# Designing a minibinder against a Leptospira RND transporter

The target is an RND transporter permease of the HAE1/HME family from Leptospira interrogans, possibly a single domain of it.

Target sequence: MKDVPIDAVPDITNTQVIVIAKTGSLDPEQVEKVVTFPLETELMGMPNLIDVRSVSKFGLSNISLIFKEGTDIYQARSMVLERISSAQEKLPKGISPTIVPNTTGLGEIFFIP

The site combines a sheet face, bearing I18, I20, K22, K57 and L60, with nearby loops and a terminal stretch running from G105 to P113.

The starting binder has 73 residues: DNDDSSIEFLFFYVLINGKRYYFLAIYDEDDDDLFLVIFDENGIMVDEDDEDVSFAVSYVKEYALKIIKERRR

Here is the predicted structure of the unmutated complex.
Amino acid sequence: MKDVPIDAVPDITNTQVIVIAKTGSLDPEQVEKVVTFPLETELMGMPNLIDVRSVSKFGLSNISLIFKEGTDIYQARSMVLERISSAQEKLPKGISPTIVPNTTGLGEIFFIP
Amino acid sequence: DNDDSSIEFLFFYVLINGKRYYFLAIYDEDDDDLFLVIFDENGIMVDEDDEDVSFAVSYVKEYALKIIKERRR
Repeated sequence: MKDVPIDAVPDITNTQVIVIAKTGSLDPEQVEKVVTFPLETELMGMPNLIDVRSVSKFGLSNISLIFKEGTDIYQARSMVLERISSAQEKLPKGISPTIVPNTTGLGEIFFIP
Repeated sequence: DNDDSSIEFLFFYVLINGKRYYFLAIYDEDDDDLFLVIFDENGIMVDEDDEDVSFAVSYVKEYALKIIKERRR
């Protein structure tokens, strides 16, 4: 077995659900404290969830939810939608978390040296 | 009740020094703001300032904006 099929390279959208919340003019510490942490707390405990990774940037919260291989990612996305809906009440007004679409049209830009 | 329609996503990969990096571009048309979230080939987040990708960031932003704005016209 000397070759791996090209489609054997993992597509991260098959094992992750990515949650984004635009936060306005909050600095990273504020984003983490009032947006990212409440979101993470609400998202923990879902079936087949194995890891939660997050970044809090100026104006943006990004949470990656990594699920066990073989998870029905569309069911996982449905659960995430419910959880972020519930989390909405704990977030500052005007902040609405969203899920990155699973199929956003992967494009290729080749040969950046 | 501004639904998620004001935010556009573009998710794609780029080969940089033979390594695949995934770029998630997040565009808010209301503010004309573009954010990048970058993942390495293992799905680990990478900072825009990371020496392996930082030189490509402005090019990728420009590309992503072009694609996103073409969708809306």

All structures and binding outcomes here come from computation, not from experiment. Each mutant is made from the best design so far and compared with it. Residues belong to the binder unless marked as the target's.

## The binder's strands and the target's sheet face

What does F9→K + D33→V + G43→H do?

Prediction: It scores far below the start. The mutant cannot be placed reliably on the target. Originally, F9 lies against target I20, V100 and P101, D33 pairs with target K22, and G43's backbone bonds to target Q16. Charge may suit F9's greasy patch poorly, but no mutation is isolated.

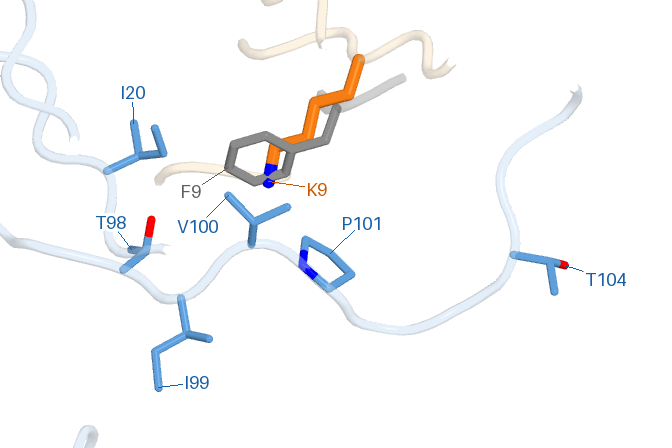
F9→K near target I20, V100 and P101, with the old side chain gray, the new one orange and target residues blue. Throughout, dashed lines are the polar contacts of just the one model drawn; a bond that most other predictions lack is treated as absent in the text.

How does F9→E + V14→A + R71→G fare?

Prediction: A weaker binder is expected. Again the binding geometry is uncertain. Position 9 takes the opposite charge, while alanine shortens a side chain that touched target I112. R71, in the helix, had no lasting contact.

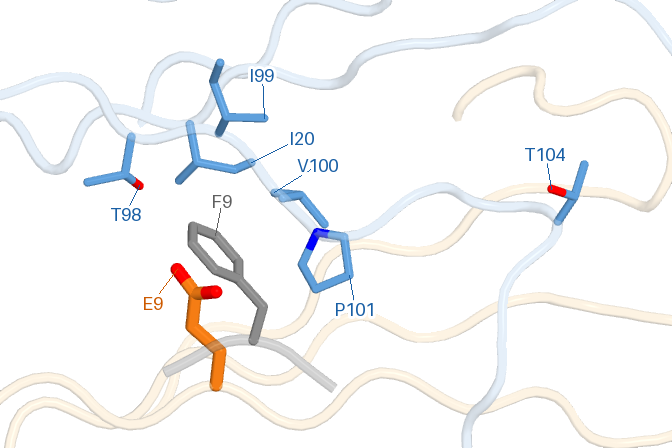
F9→E beside target I20, V100 and P101.

What about F11→P + F35→W + S58→P?

Prediction: The combination is tolerated, scoring about level, but is not kept. P11 retains target L106 and loses target I12 and T13. W35 preserves contact with target G59 and L60 and adds a hydrogen bond to target F58's backbone, perhaps compensating. Position 58 stays off the interface.

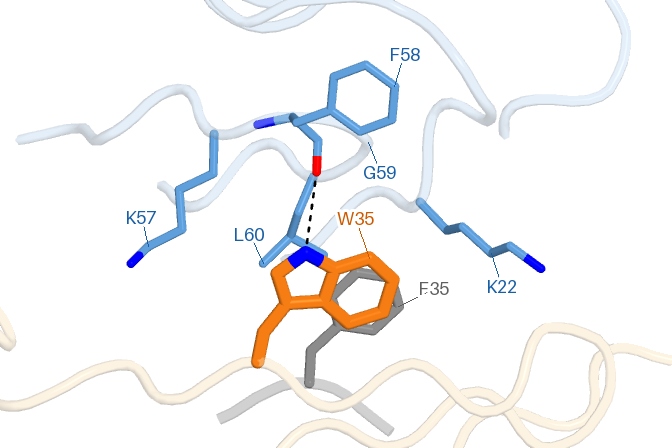
F35→W with target F58, G59 and L60.

What follows from I26→K, in the second strand?

Prediction: This is highly damaging. Isoleucine rested against target I20, and with lysine no dependable complex emerges. The likely cost is burying a charge against a hydrophobic surface.

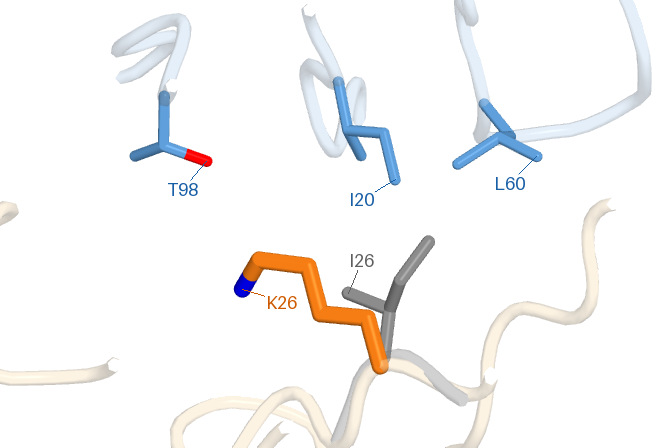
I26→K near target I20, L60 and T98.

## The strand edge and neighbouring side chains

What happens with L15→Y + N17→R?

Prediction: The mutant scores above the start and becomes the best design so far. L15 only grazed the target's terminal strand. Y15 lies against target V4, I109 and F111 and makes backbone hydrogen bonds with target F110 and I112. R17, at a previously unengaged position, also bonds backbone to backbone with target I112. This suggests strand pairing, though the credit cannot be divided.

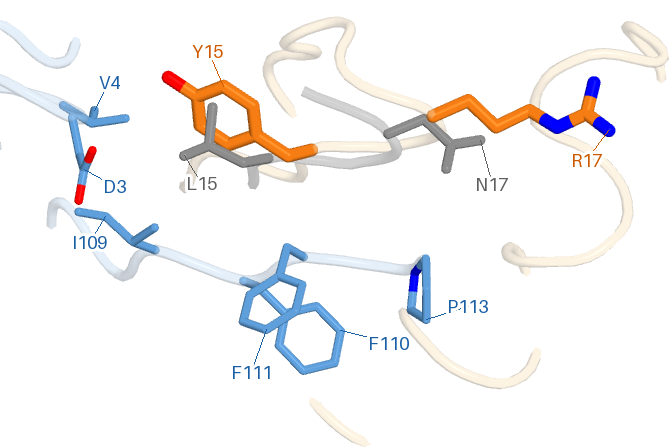
L15→Y + N17→R beside target V4, I109, F110 and F111.

What is the effect of D28→R + F35→M?

Prediction: It is inferior by the score. The salt bridge from D28 to target K22 disappears, and arginine plausibly repels that lysine. M35 still meets target G59 and L60 and also reaches target K22.

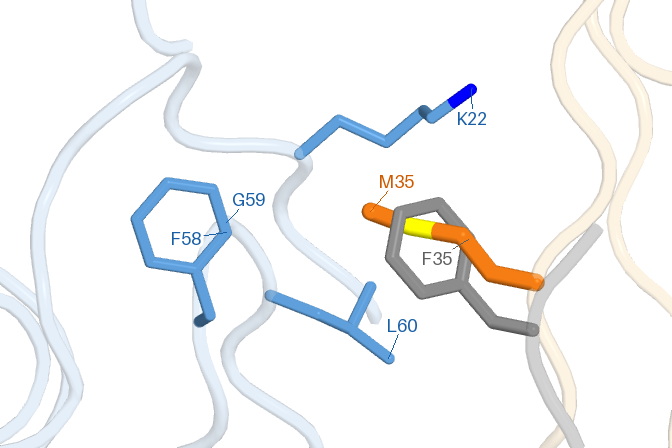
F35→M with target K22, G59 and L60.

How does R20→Y + F39→A compare?

Prediction: It is predicted to bind worse. Y20 finds a new contact with target V9, but A39 cannot reach target I12 and I18 as phenylalanine did. F11 and Y15 also lose contacts, so removing the ring may loosen the surrounding interface.

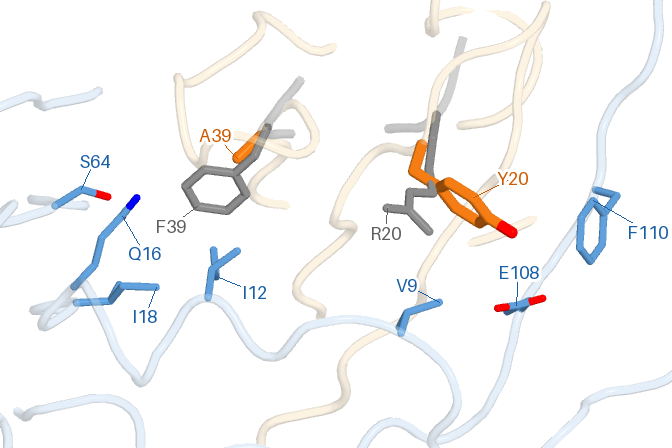
R20→Y + F39→A near target V9, I12 and I18.

And F11→R alone?

Prediction: It scores below the best design so far. Arginine leaves target I12 and T13, touches target N102, and hydrogen-bonds to the backbones of target P101 and G107. F39 loses target I12 too. The polar gains apparently fail to repay the lost nonpolar contact.

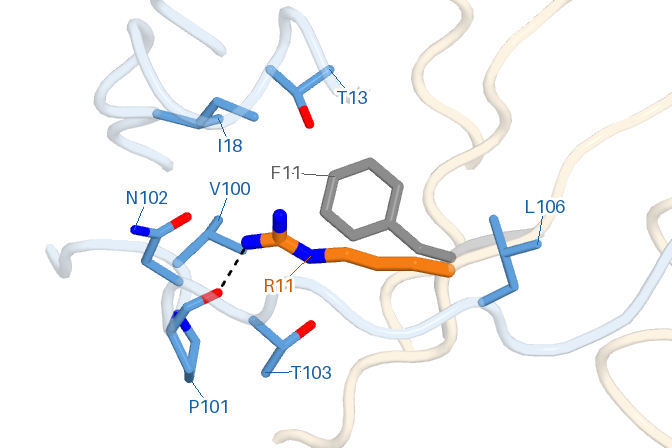
F11→R among target T13, P101, N102 and L106.

## The helix and the strands beside it

What does Y63→R do in the helix?

Prediction: It is advantageous and is carried forward. A hydrogen bond to target E108 becomes a salt bridge, while contact with target F110 remains. Arginine seems suited to both, offering a charged tip on a long nonpolar stem. F11 also gains a backbone bond to target G105.

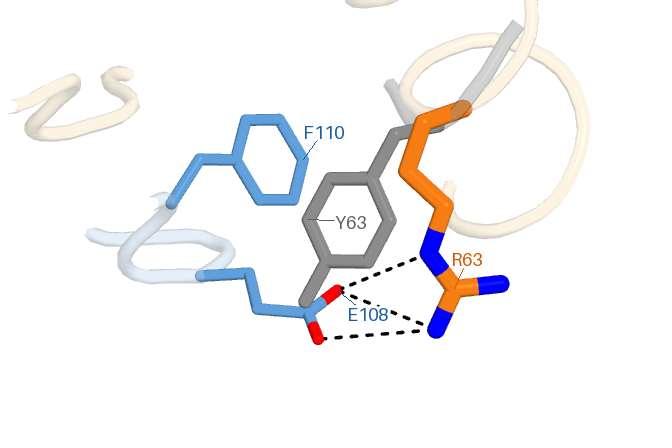
Y63→R with target E108 and F110.

What comes of F9→M + F35→R?

Prediction: A much weaker binder is expected. The model finds no trustworthy arrangement. F9 had covered target I20, V100, P101 and T104, and F35 target K22, G59 and L60. Losing either ring could matter, as could placing arginine near target K22.

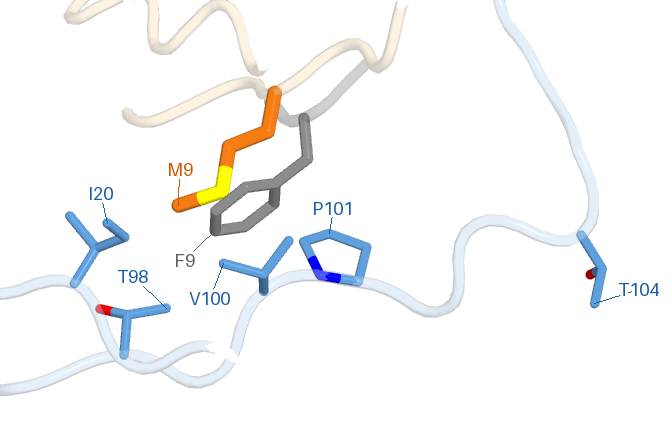
F9→M near target I20, V100, P101 and T104.

How does V14→T + V37→M turn out?

Prediction: It scores far below the best design so far. V14 sat against target F110 and I112, whereas T14 only brushes target E108 and F111. M37 keeps valine's contact with target N62. A hydroxyl at 14 may suit the hydrophobic surroundings poorly, though methionine's bulk could also contribute.

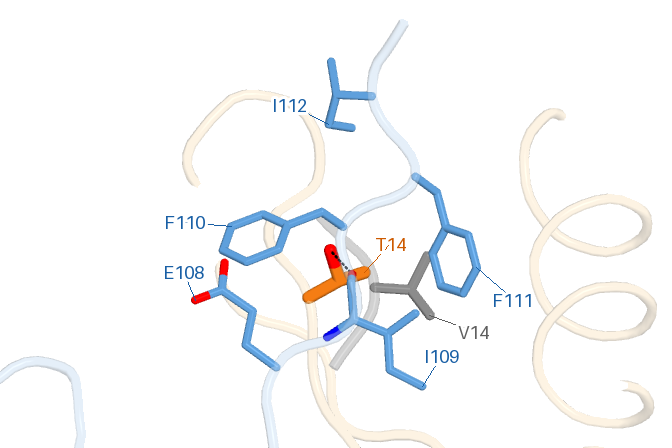
V14→T beside target E108, F110, F111 and I112.

## Loops and outer contacts

What results from M45→E + A56→I?

Prediction: The pair is severely damaging. M45 spanned target R53, S54, V55 and S64. E45 keeps only target V55 and forms a salt bridge with target K57. I56 loses alanine's faint contact with target I112, and the binder shifts. Broad coverage at 45 may be worth more than a charge pair.

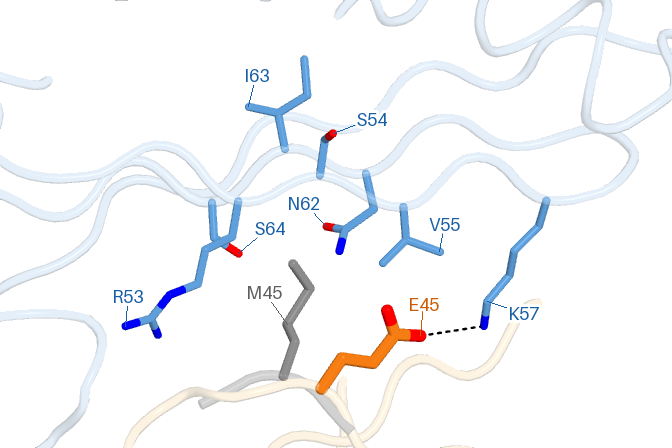
M45→E near target R53, V55, K57 and S64.

What about R17→N + F55→Y?

Prediction: It is predicted to bind worse. Both positions retain target I112, and Y55 adds a hydrogen bond to target P113's backbone, so local contacts do not explain the decline. Farther away, L10, F11 and F12 lose interactions with target G105 to G107.

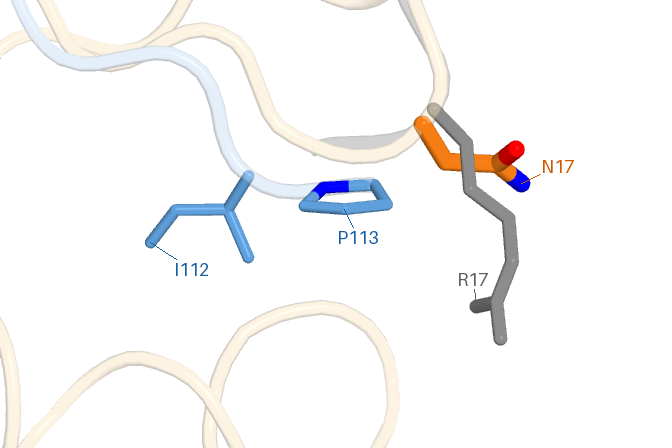
R17→N beside target I112 and P113.

How does F39→L + E48→D + F55→E perform?

Prediction: It is inferior by the score. L39 holds target I12 but loses target I18. D48 preserves the salt bridge with target K57. E55 still touches target I112, now setting a charge against a hydrophobic residue, and V14 loses that same partner. Poorer nonpolar packing is a possible cause.

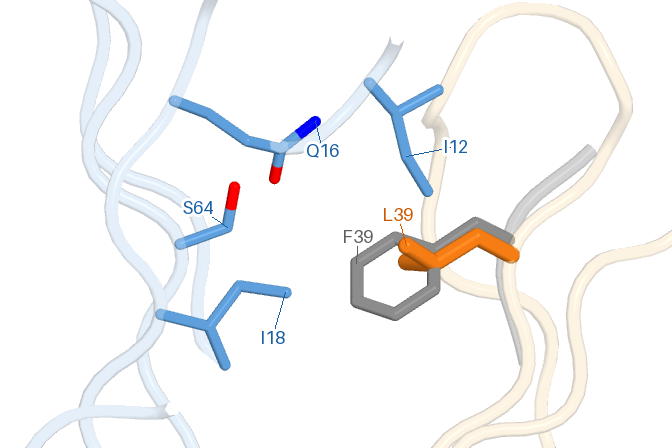
F39→L near target I12 and I18.

## The sheet face and the target's loops

What does Y22→M + D33→R + F39→Y bring?

Prediction: It is superior by the score, and all three mutations are kept. M22 retains target I12 but releases target P10. R33 trades the salt bridge with target K22 for contact with target F58 and a hydrogen bond to target G24's backbone. Y39 loses target I12, keeps target I18 and hydrogen-bonds to target S64. The new bonds may help, but none is tested separately.

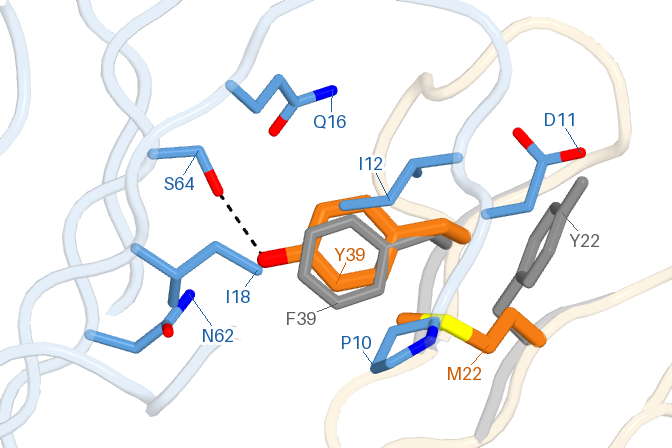
F39→Y + Y22→M with target P10, I12, I18 and S64.

What changes with F11→Y?

Prediction: It is tolerated, with essentially the same score, and is not adopted. Tyrosine keeps contact with target T104, G105 and L106 and the backbone bonds to target G105 and G107, but loses target V9 and P10. Its hydroxyl brings no evident benefit.

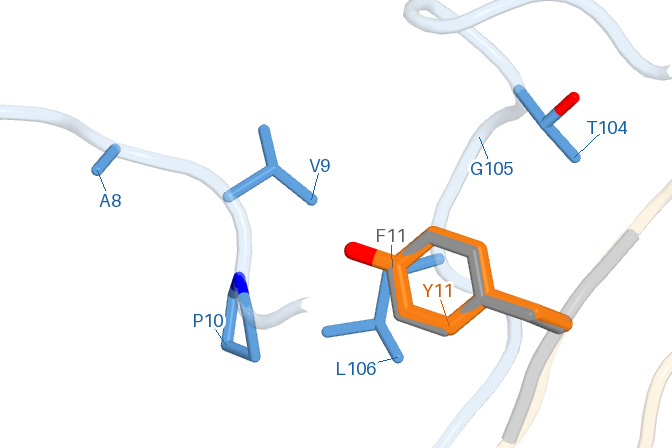
F11→Y among target V9, P10, T104, G105 and L106.

## What this target wants

The best design overall carries L15→Y + N17→R + Y22→M + D33→R + F39→Y + Y63→R. It scores far above the start, and its modelled interface is confident.

Final sequence: DNDDSSIEFLFFYVYIRGKRYMFLAIYDEDDDRLFLVIYDENGIMVDEDDEDVSFAVSYVKERALKIIKERRR

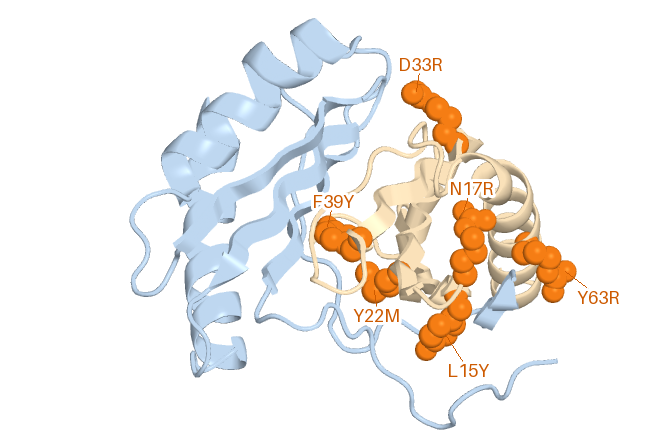
The whole final complex, with the target pale blue, the binder pale orange and side chains that differ from the start as orange spheres.

The predictions favor a binder whose positions 11 to 17 make backbone bonds along target G105 to I112, with tyrosine at 15 against target I109 and F111. They also favor a hydrophobic residue at 26 over target I20, phenylalanine or tyrosine at 11, and arginine at 63 beside target E108 and F110.

Evidence from combined mutations is less certain. It supports aromatic rings at 9 and 35, tyrosine at 39 between target I18 and S64, and nonpolar residues at 14 and 45. Acidic residues at 28 and 48 complement target K22 and K57, while 33 can give up its acid for arginine.

The predictions argue against lysine at 26 and arginine at 11 and, more tentatively, against charge at 9, a polar residue at 14 or a smaller one at 39. An added hydrogen bond or salt bridge tends not to pay when hydrophobic contact is lost without replacement.